# Shaping a minibinder against a Bifidobacterium GIY-YIG protein

The site on this GIY-YIG domain-containing protein from Bifidobacterium posed a mixed chemical problem. Aromatic and aliphatic side chains lay among polar groups and exposed backbone, so a binder had to cover greasy surface while replacing the hydrogen bonds to water that it displaced. Every structure and binding effect described here was predicted by computation, not measured.

Target sequence, possibly one domain of the protein: MTISFPRIIFPLELFGHYRENDKASWKNTLSRQQGVYVITNTDNGKLYVGSATGRNGIYQRWQDYIRDGHGNDTGLIAIVKQHGLEYVQAHFRYTLLEHYDFTVPKDVVLARESYWKETLDTRKHGYNGN

Starting 88-residue minibinder: DALEEEDRRRAGSEKASPEGRKAYEELRALREEAKAAVKAGDKEKLREVRTEAAEKAQEIFEENPKDPDLLAAALLLQSRVNSAMFNV

Predicted starting complex, target first:
């Protein structure tokens, strides 16, 4: 039997809200959640699937992206090196695919990340490494 | 208890508009329905509640894109509904 997960897609750009609004409320909220997200390069349609399961959850992972454009992900480092941070700021869009509080085991969240990498074929046609 | 304490703080936010507070209370009611569904082992009801919570959160995001406190509260509460089935 397959467990049905109602997908929760926020088309909202969390990056903009973080920069423009009450950072304390977003920091508190995003630090208390794990999740799976997709980064869309709107310039070429390529995707990167990632997850946040560690300390400070989604907040820390998205802060890394805000800081350097790539969060130390090899495929994204190449984009920032080739085109610069301003390109990433202009073209990358961040979408939360699934999110959970920290009572959910991280292995569940990591399995969901793998599911989305396969579903969106980002290992072959996106920025994810094998 | 820590999650209950955090919920009480969010419900008392002075910045919440009447519309935002109503939306938050609707999501809170859905969280209680999810807890009851878990206790009853009613997986079909739990799927319905998670779907309703996602629809409400989406409505809030679309109608209030510049209210970060409301959006943050909705996201946090929705995460608890999403997590209900996996709490052991």
């Amino acid at each position: 039997m397959t467990i049905s997960f109602p997908r929760i897609i926020f088309p909202l750009e969390l990056f903009g809200h973080y920069r423009e609004n009450d950072k304390a409320s977003w920091k508190n909220t995003l630090s208390r959640q794990q999740g799976v997200y997709v980064i869309t390069n709107t310039d070429n349609g390529k995707l990167y699937v990632g997850s946040a399961t560690g300390r400070n959850g989604i907040y820390q992972r998205w802060q890394d992206y805000i800081r350097d454009g790539h969060g130390n992900d090899t495929g994204l480092i190449a984009i920032v090196k080739q085109h610069g941070l301003e390109y990433v700021q202009a073209h990358f869009r961040y979408t939360l695919l699934e999110h959970y509080d920290f009572t959910v085991p991280k292995d569940v969240v990591l399995a969901r990340e793998s599911y989305w990498k396969e579903t969106l074929d980002t290992r072959k046609h996106g920025y994810n490494g094998n | 208890d820590a999650l209950e304490e955090e919920d009480r703080r969010r419900a008392g936010s002075e910045k919440a508009s009447p519309e935002g507070r109503k939306a938050y209370e609707e999501l809170r009611a859905l969280r209680e329905e999810a807890k009851a569904a878990v206790k009853a082992g009613d997986k079909e009801k739990l799927r319905e509640v998670r779907t309703e919570a996602a629809e409400k959160a989406q409505e809030i995001f679309e109608e209030n894109p510049k209210d970060p406190d409301l959006l943050a509260a909705a996201l946090l509460l929705q995460s608890r509904v999403n997590s209900a089935m996996f709490n052991v």

The binder initially laid its fourth helix across the site, from the target's helical Ser25, Trp26 and Thr29, past strand residues His99 and Tyr100, to the Asp101 loop. Its third helix reached target Pro6 and Phe10. A script chose the swaps, and each mutant was compared with the best design so far, called the parent.

## 1. S79V/R80N

This mutant was predicted to bind more weakly than the starting design. Binder Ser79 had rested against target Gln33 and Tyr100, while Arg80 only grazed target Asp101. The mutant could not be placed reliably, so its contacts were unknown. Branched valine may have fitted the serine's space poorly, and asparagine gave up a positive charge near an acid.

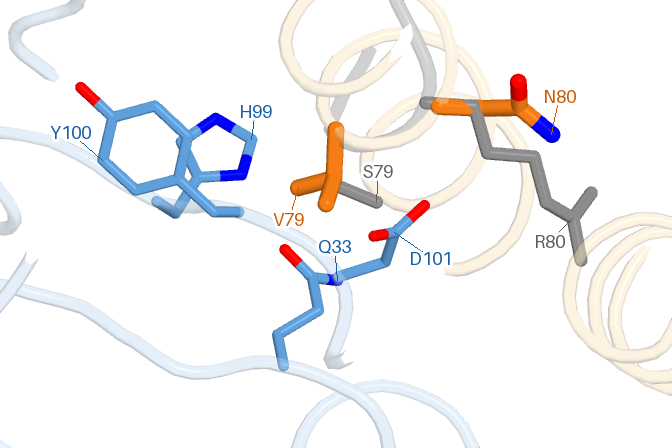
S79V/R80N laid onto the parent's pose near target Gln33, Tyr100 and Asp101, with old side chains gray, new ones orange and target residues blue. Only one of the repeated predictions is pictured each time, with dashes for its possible hydrogen bonds; some don't hold up in repeat predictions, and the text doesn't count them.

## 2. D69N/L75Y

Weaker binding was predicted for D69N/L75Y, which had no dependable pose. In the parent, binder Asp69 hydrogen-bonded to target Ser25, and Leu75 lay against target Thr29 and His99. Asparagine can still form hydrogen bonds, so the larger, more polar tyrosine was the likelier problem, although neither swap was tested alone.

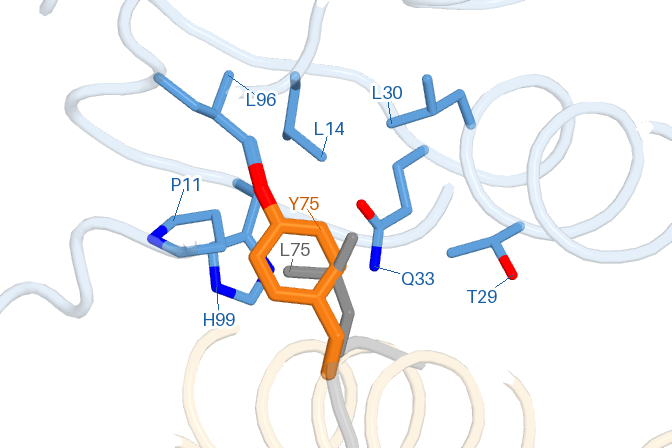
L75Y among target Leu14, Thr29, Leu30 and His99.

## 3. Q78E/S83F

The pair was predicted to weaken binding, and the arrangement of the complex became uncertain. Binder Gln78 had touched target Ile8 and hydrogen-bonded to His99, while Ser83 bonded to Asp101, including its backbone. Glutamate lacks glutamine's donor group and phenylalanine has no hydroxyl, so both polar attachments were plausibly compromised.

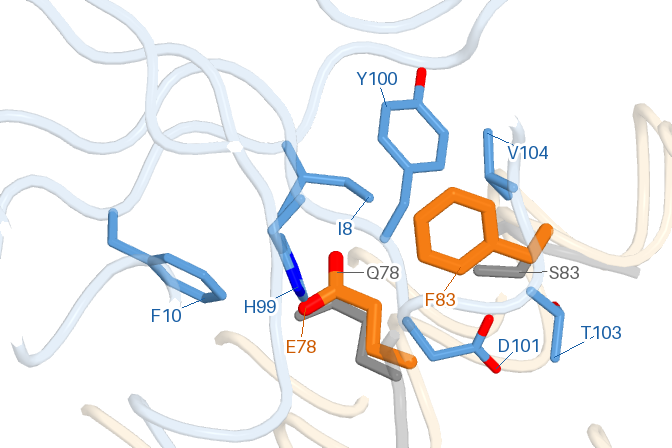
Q78E/S83F laid onto the parent's pose beside target Ile8, His99 and Asp101.

## 4. R50Y/F61T

With these swaps in its third helix, the binder was expected to bind more weakly. Its Arg50 had leaned on target Pro6, and its Phe61 on target Phe10. No trustworthy pose emerged, but threonine would offer much less nonpolar surface than phenylalanine, and a rigid tyrosine might not follow arginine's flexible path.

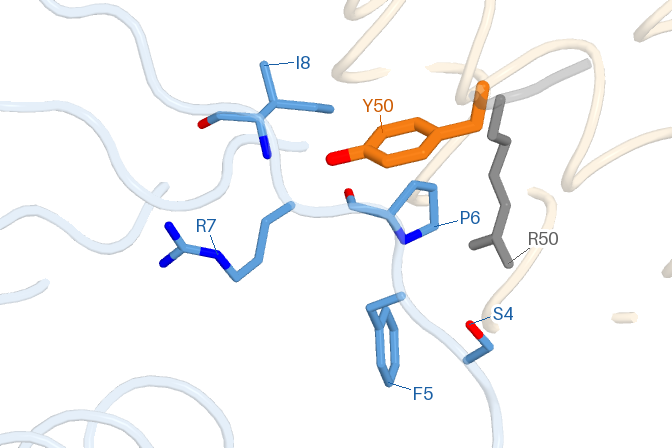
R50Y laid onto the parent's pose near target Phe5, Pro6 and Ile8.

## 5. L71I/L75Q

Predicted binding was weaker for L71I/L75Q, with no well-defined complex. Binder Leu71 had covered target Trp26, next to the contact of Leu75 with target Thr29 and His99. Isoleucine kept the hydrophobicity but moved the branch toward the backbone, and glutamine introduced an amide that is costly to bury. Either could have disturbed the fit.

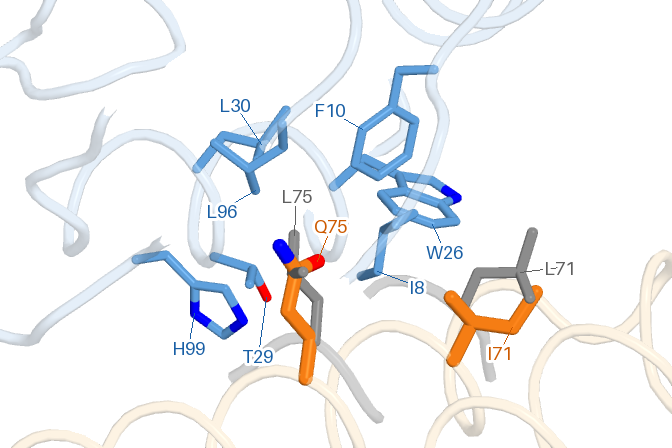
L71I/L75Q with target Phe10, Trp26, Thr29 and His99.

## 6. T51I/N82H

This mutant was predicted to bind more weakly, and its position on the target was unresolved. Binder Thr51 had only brushed target Pro6, whereas Asn82 hydrogen-bonded to the backbone of target His99 and lay against Tyr100. Backbone bonds demand precise geometry, which a histidine ring may not have reproduced.

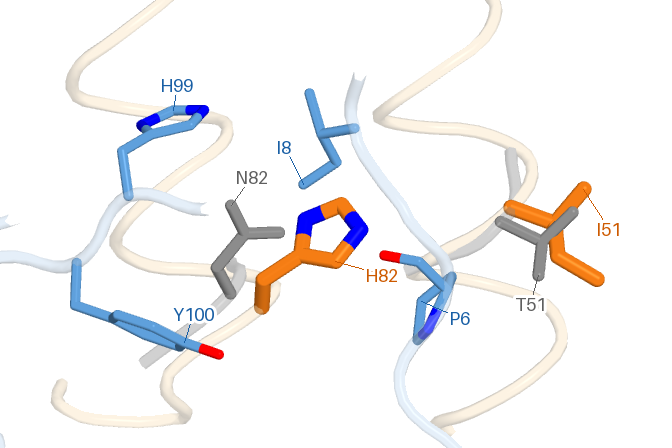
T51I/N82H laid onto the parent's pose near target Pro6, His99 and Tyr100.

## 7. R50I/S79H

The calculation pointed to weaker binding for R50I/S79H and gave no credible pose. Isoleucine shortened the binder side chain that had reached target Pro6, and histidine enlarged the one beside target Gln33 and Tyr100. Together with the earlier valine, this suggested limited room at binder position 79, though both mutants carried a second swap.

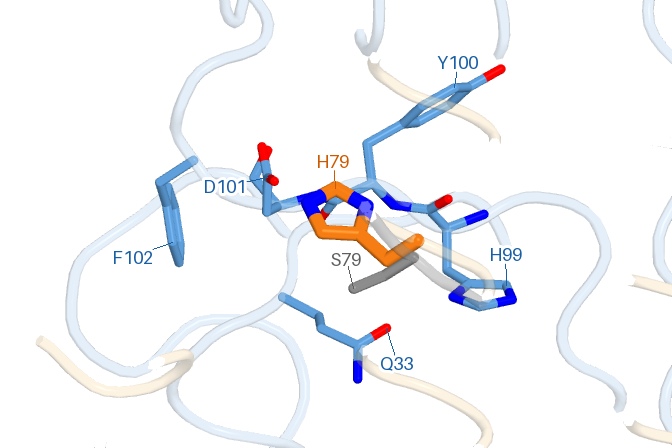
S79H laid onto the parent's pose beside target Gln33, Tyr100 and Asp101.

## 8. L75S/S83Y

Binding was predicted to be weaker here, without a reliable model of the contacts. Serine removed most of the binder surface that had met target Thr29 and His99. Tyrosine kept a hydroxyl at binder position 83, but probably held it too far out to recreate the serine's bonds to target Asp101.

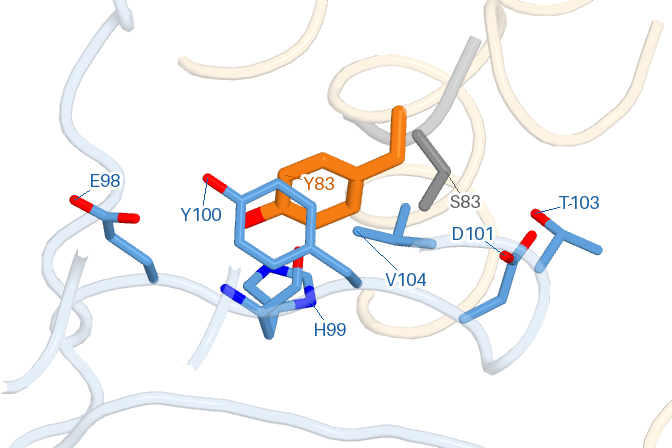
L75S/S83Y laid onto the parent's pose, showing S83Y near target Tyr100, Asp101 and Val104.

## 9. K15R/L75A

K15R/L75A was predicted to bind more weakly and did not settle into a clear pose. Binder Lys15 sat in a loop without lasting target contact, and arginine preserved its charge, so suspicion fell on trimming Leu75 away from target Thr29 and His99. Larger, smaller and more polar replacements had all appeared in losing mutants, suggesting that leucine's size and hydrophobicity both mattered.

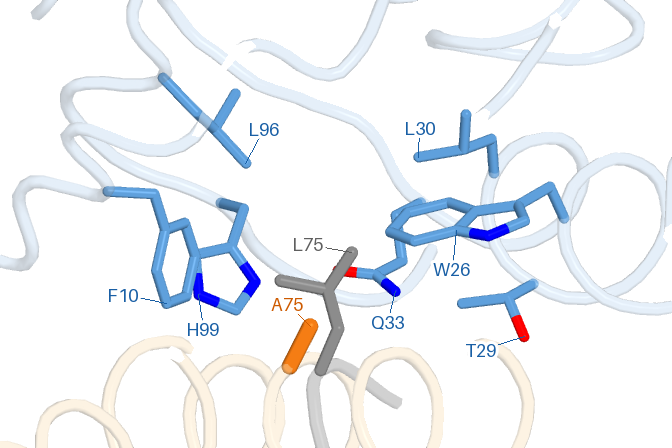
L75A laid onto the parent's pose among target Phe10, Trp26, Thr29 and His99.

## 10. R28L/A72L

These two leucines gave weaker predicted binding and an uncertain placement, leaving the starting design as the parent. Binder Arg28, in the second helix, had no persistent target contact, but Ala72 sat directly against target Ser25 and Thr29. An alanine lets two helices approach closely, and leucine may have wedged them apart.

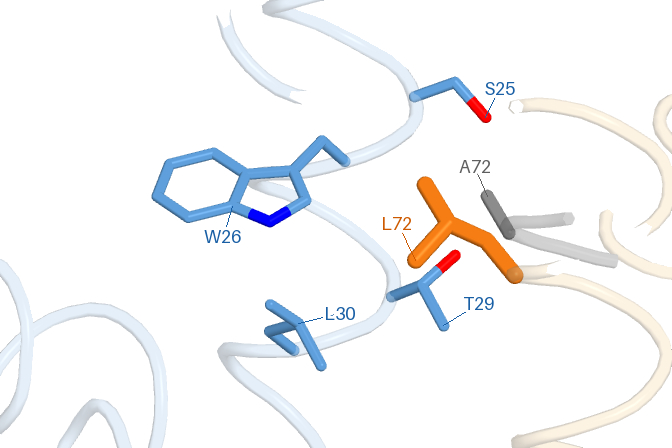
A72L facing target Ser25, Trp26 and Thr29.

## 11. P68G/L71F

This mutant was predicted to bind far more tightly and became the parent. Binder Pro68 and Leu71 had both rested on target Trp26. In the shifted pose, Gly68 just skimmed target Tyr18, while Phe71 retained Trp26 and also reached target Ile8 and Phe10. Binder Phe61 gained contact with target Leu14.

The broad phenyl ring appeared to link the target's helix and strand hydrophobes into a continuous buried patch. Removing the rigid proline may have let the binder settle there, so the gain could not be assigned to either swap alone.

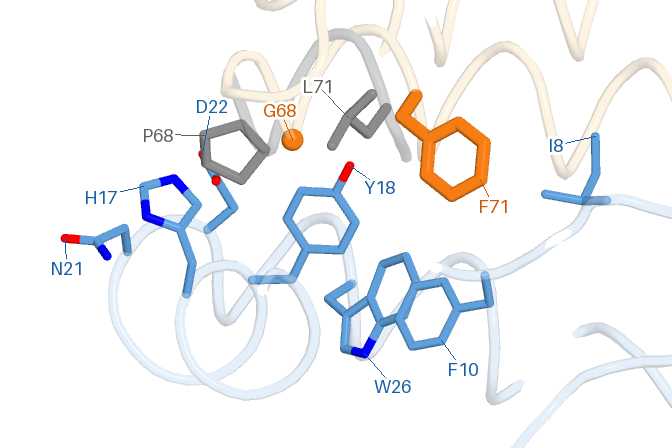
P68G/L71F with target Ile8, Phe10, Tyr18 and Trp26.

## 12. R9H/T51V

Added to P68G/L71F, these swaps were predicted to tighten binding, and both were carried forward. Binder Arg9, in the first helix, had hydrogen-bonded to the backbone of target Ser25 and touched Asn28, whereas His9 made no steady contact. Val51 grazed target Pro6 much as threonine had. The contacts did not explain the improvement.

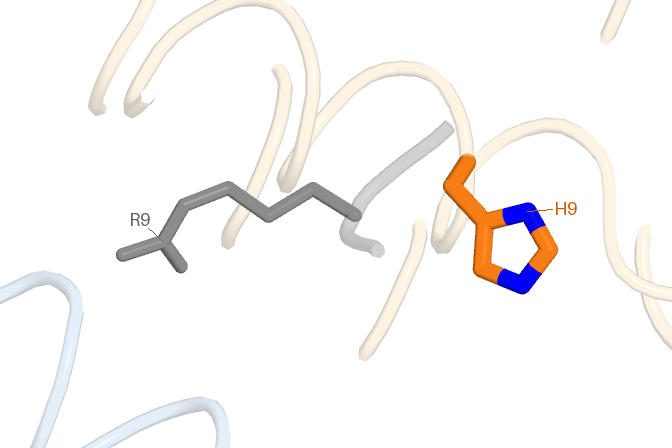
R9H, with the old binder laid onto the new pose and no target residue close enough to draw.

## 13. L3Y/L76A

Relative to the new parent, this mutant was predicted to bind more weakly. Binder Leu3 and Leu76 had both lain against target Arg32, whose long side chain offers nonpolar surface. Tyr3 kept that contact, but Ala76 only skimmed target Thr29, Arg32 and Gln33.

Elsewhere, binder Arg80 lost its salt bridge to target Asp101, and Phe86 traded target Thr103 for Tyr100. Binder Arg10 gained contact with target Ser25, and the Leu75 backbone bonded to target Gln33, but these apparently did not compensate. The shorter residue at 76 may have left the helix less well supported.

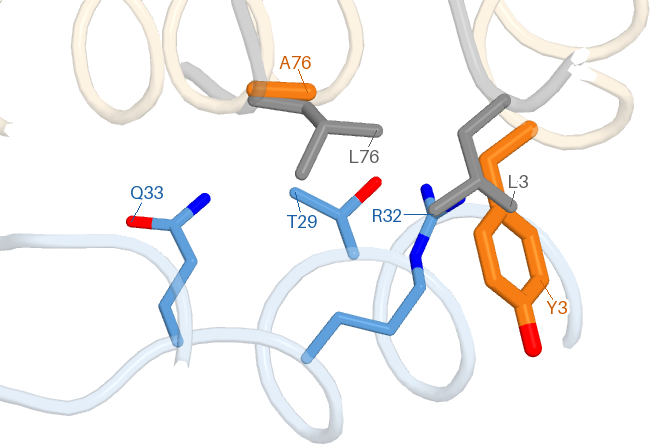
L3Y/L76A around target Thr29, Arg32 and Gln33.

## 14. Q78N/N82Y

Much weaker binding was predicted for Q78N/N82Y, which adopted a different pose. In the parent, binder Gln78 and Asn82 both hydrogen-bonded to target His99, the latter through the target's backbone. Asn78 instead made glancing contact with target Thr95, while Tyr82 lay against target Val38 and Thr95 and bonded to Thr40. Shortening one amide and replacing the other with a ring probably removed the bonds that aligned the helix with the strand.

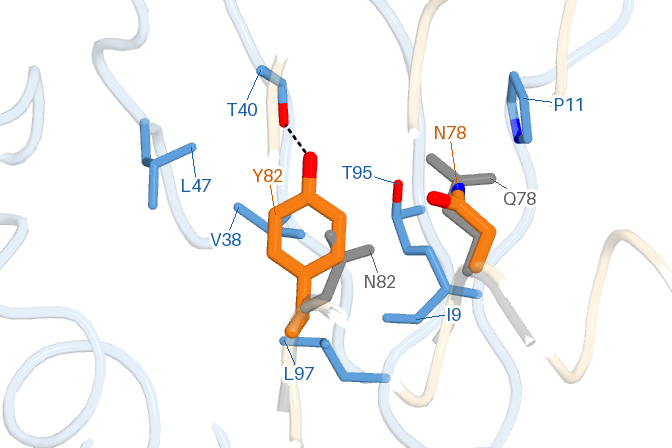
Q78N/N82Y, with the old binder laid onto the new pose, near target Val38, Thr40 and Thr95.

## 15. R10Q/A72Y

This mutant was predicted to bind far more weakly, with no dependable pose. Binder Arg10 had only brushed target Ser25 and Asn28. Ala72 fitted against target Ser25 and Thr29, close enough for its backbone to hydrogen-bond to Thr29. A tyrosine ring would be difficult to accommodate at that spacing.

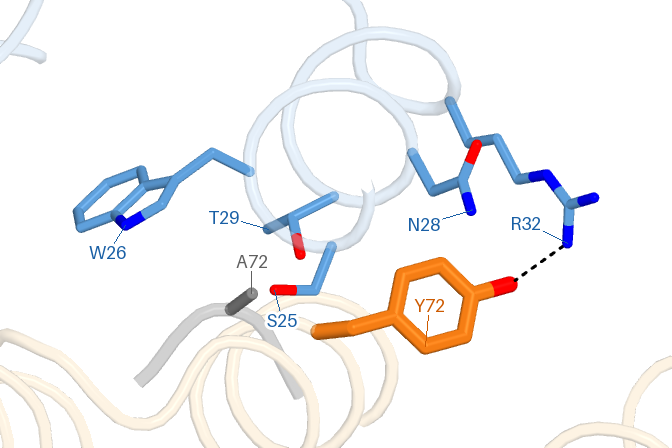
A72Y beside target Ser25, Asn28, Thr29 and Arg32.

## 16. A54G/A72Y

Predicted binding was far weaker for this pair too, and the complex remained undefined. Binder Ala54 had no steady target contact, although glycine could have loosened the third helix. Two large losses sharing A72Y, along with the earlier leucine result, pointed to crowding against target Ser25 and Thr29.

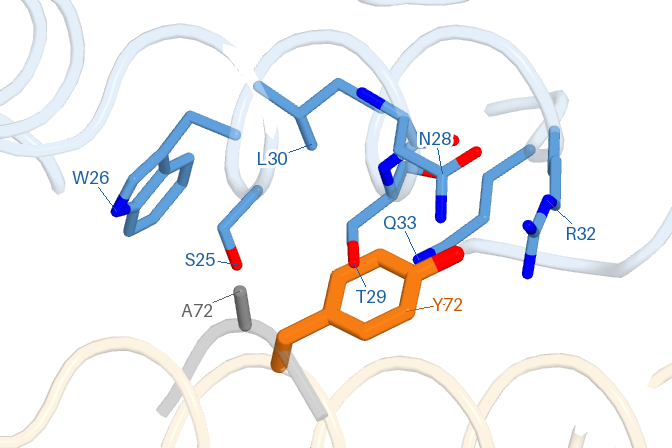
A72Y laid onto the parent's pose against target Ser25, Trp26 and Thr29.

## The best design

The best design was mutant 12, carrying R9H/T51V/P68G/L71F. It was predicted to bind far more tightly than the starting design, with a confidently modelled interface.

Final sequence: DALEEEDRHRAGSEKASPEGRKAYEELRALREEAKAAVKAGDKEKLREVRVEAAEKAQEIFEENPKDGDLFAAALLLQSRVNSAMFNV

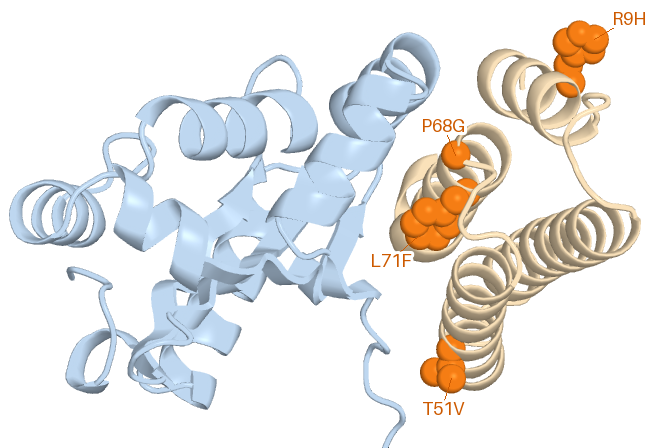
The final complex, with the target pale blue, the binder pale orange and side chains that differ from the start as orange spheres.

## What this target wants

The predictions favored a binder helix with a hydrophobic patch at one end and precise polar contacts toward the other. In the final model, binder Phe71 and Leu75 covered target Phe10 and Trp26, and Phe61 met target Leu14. The large gain came with an aromatic at 71 together with glycine at 68. Small side chains were favored at binder position 72, against target Ser25 and Thr29, and at 79, against target Gln33 and Tyr100.

The polar stretch favored binder Gln78 and Asn82 for bonding to target His99, and Ser83 for target Asp101. Binder Arg80 and Asn87 also engaged Asp101, while Phe86 covered the target loop from Thr103 to Pro105. Target Arg32 was met by nonpolar binder Leu3 and Leu76 and by salt bridges from Glu6 and Asp7. Binder Asp69 bonded to target Ser25 but lay near the like charge of target Asp22, as binder Arg80 did near target Arg32.

Since every swap was tested in a pair, these preferences remained inferences. The predictions argued against bulk at binder positions 72 and 79, replacing Leu75, trimming Leu76, and exchanging the hydrogen-bonding side chains at 82 and 83 for rings.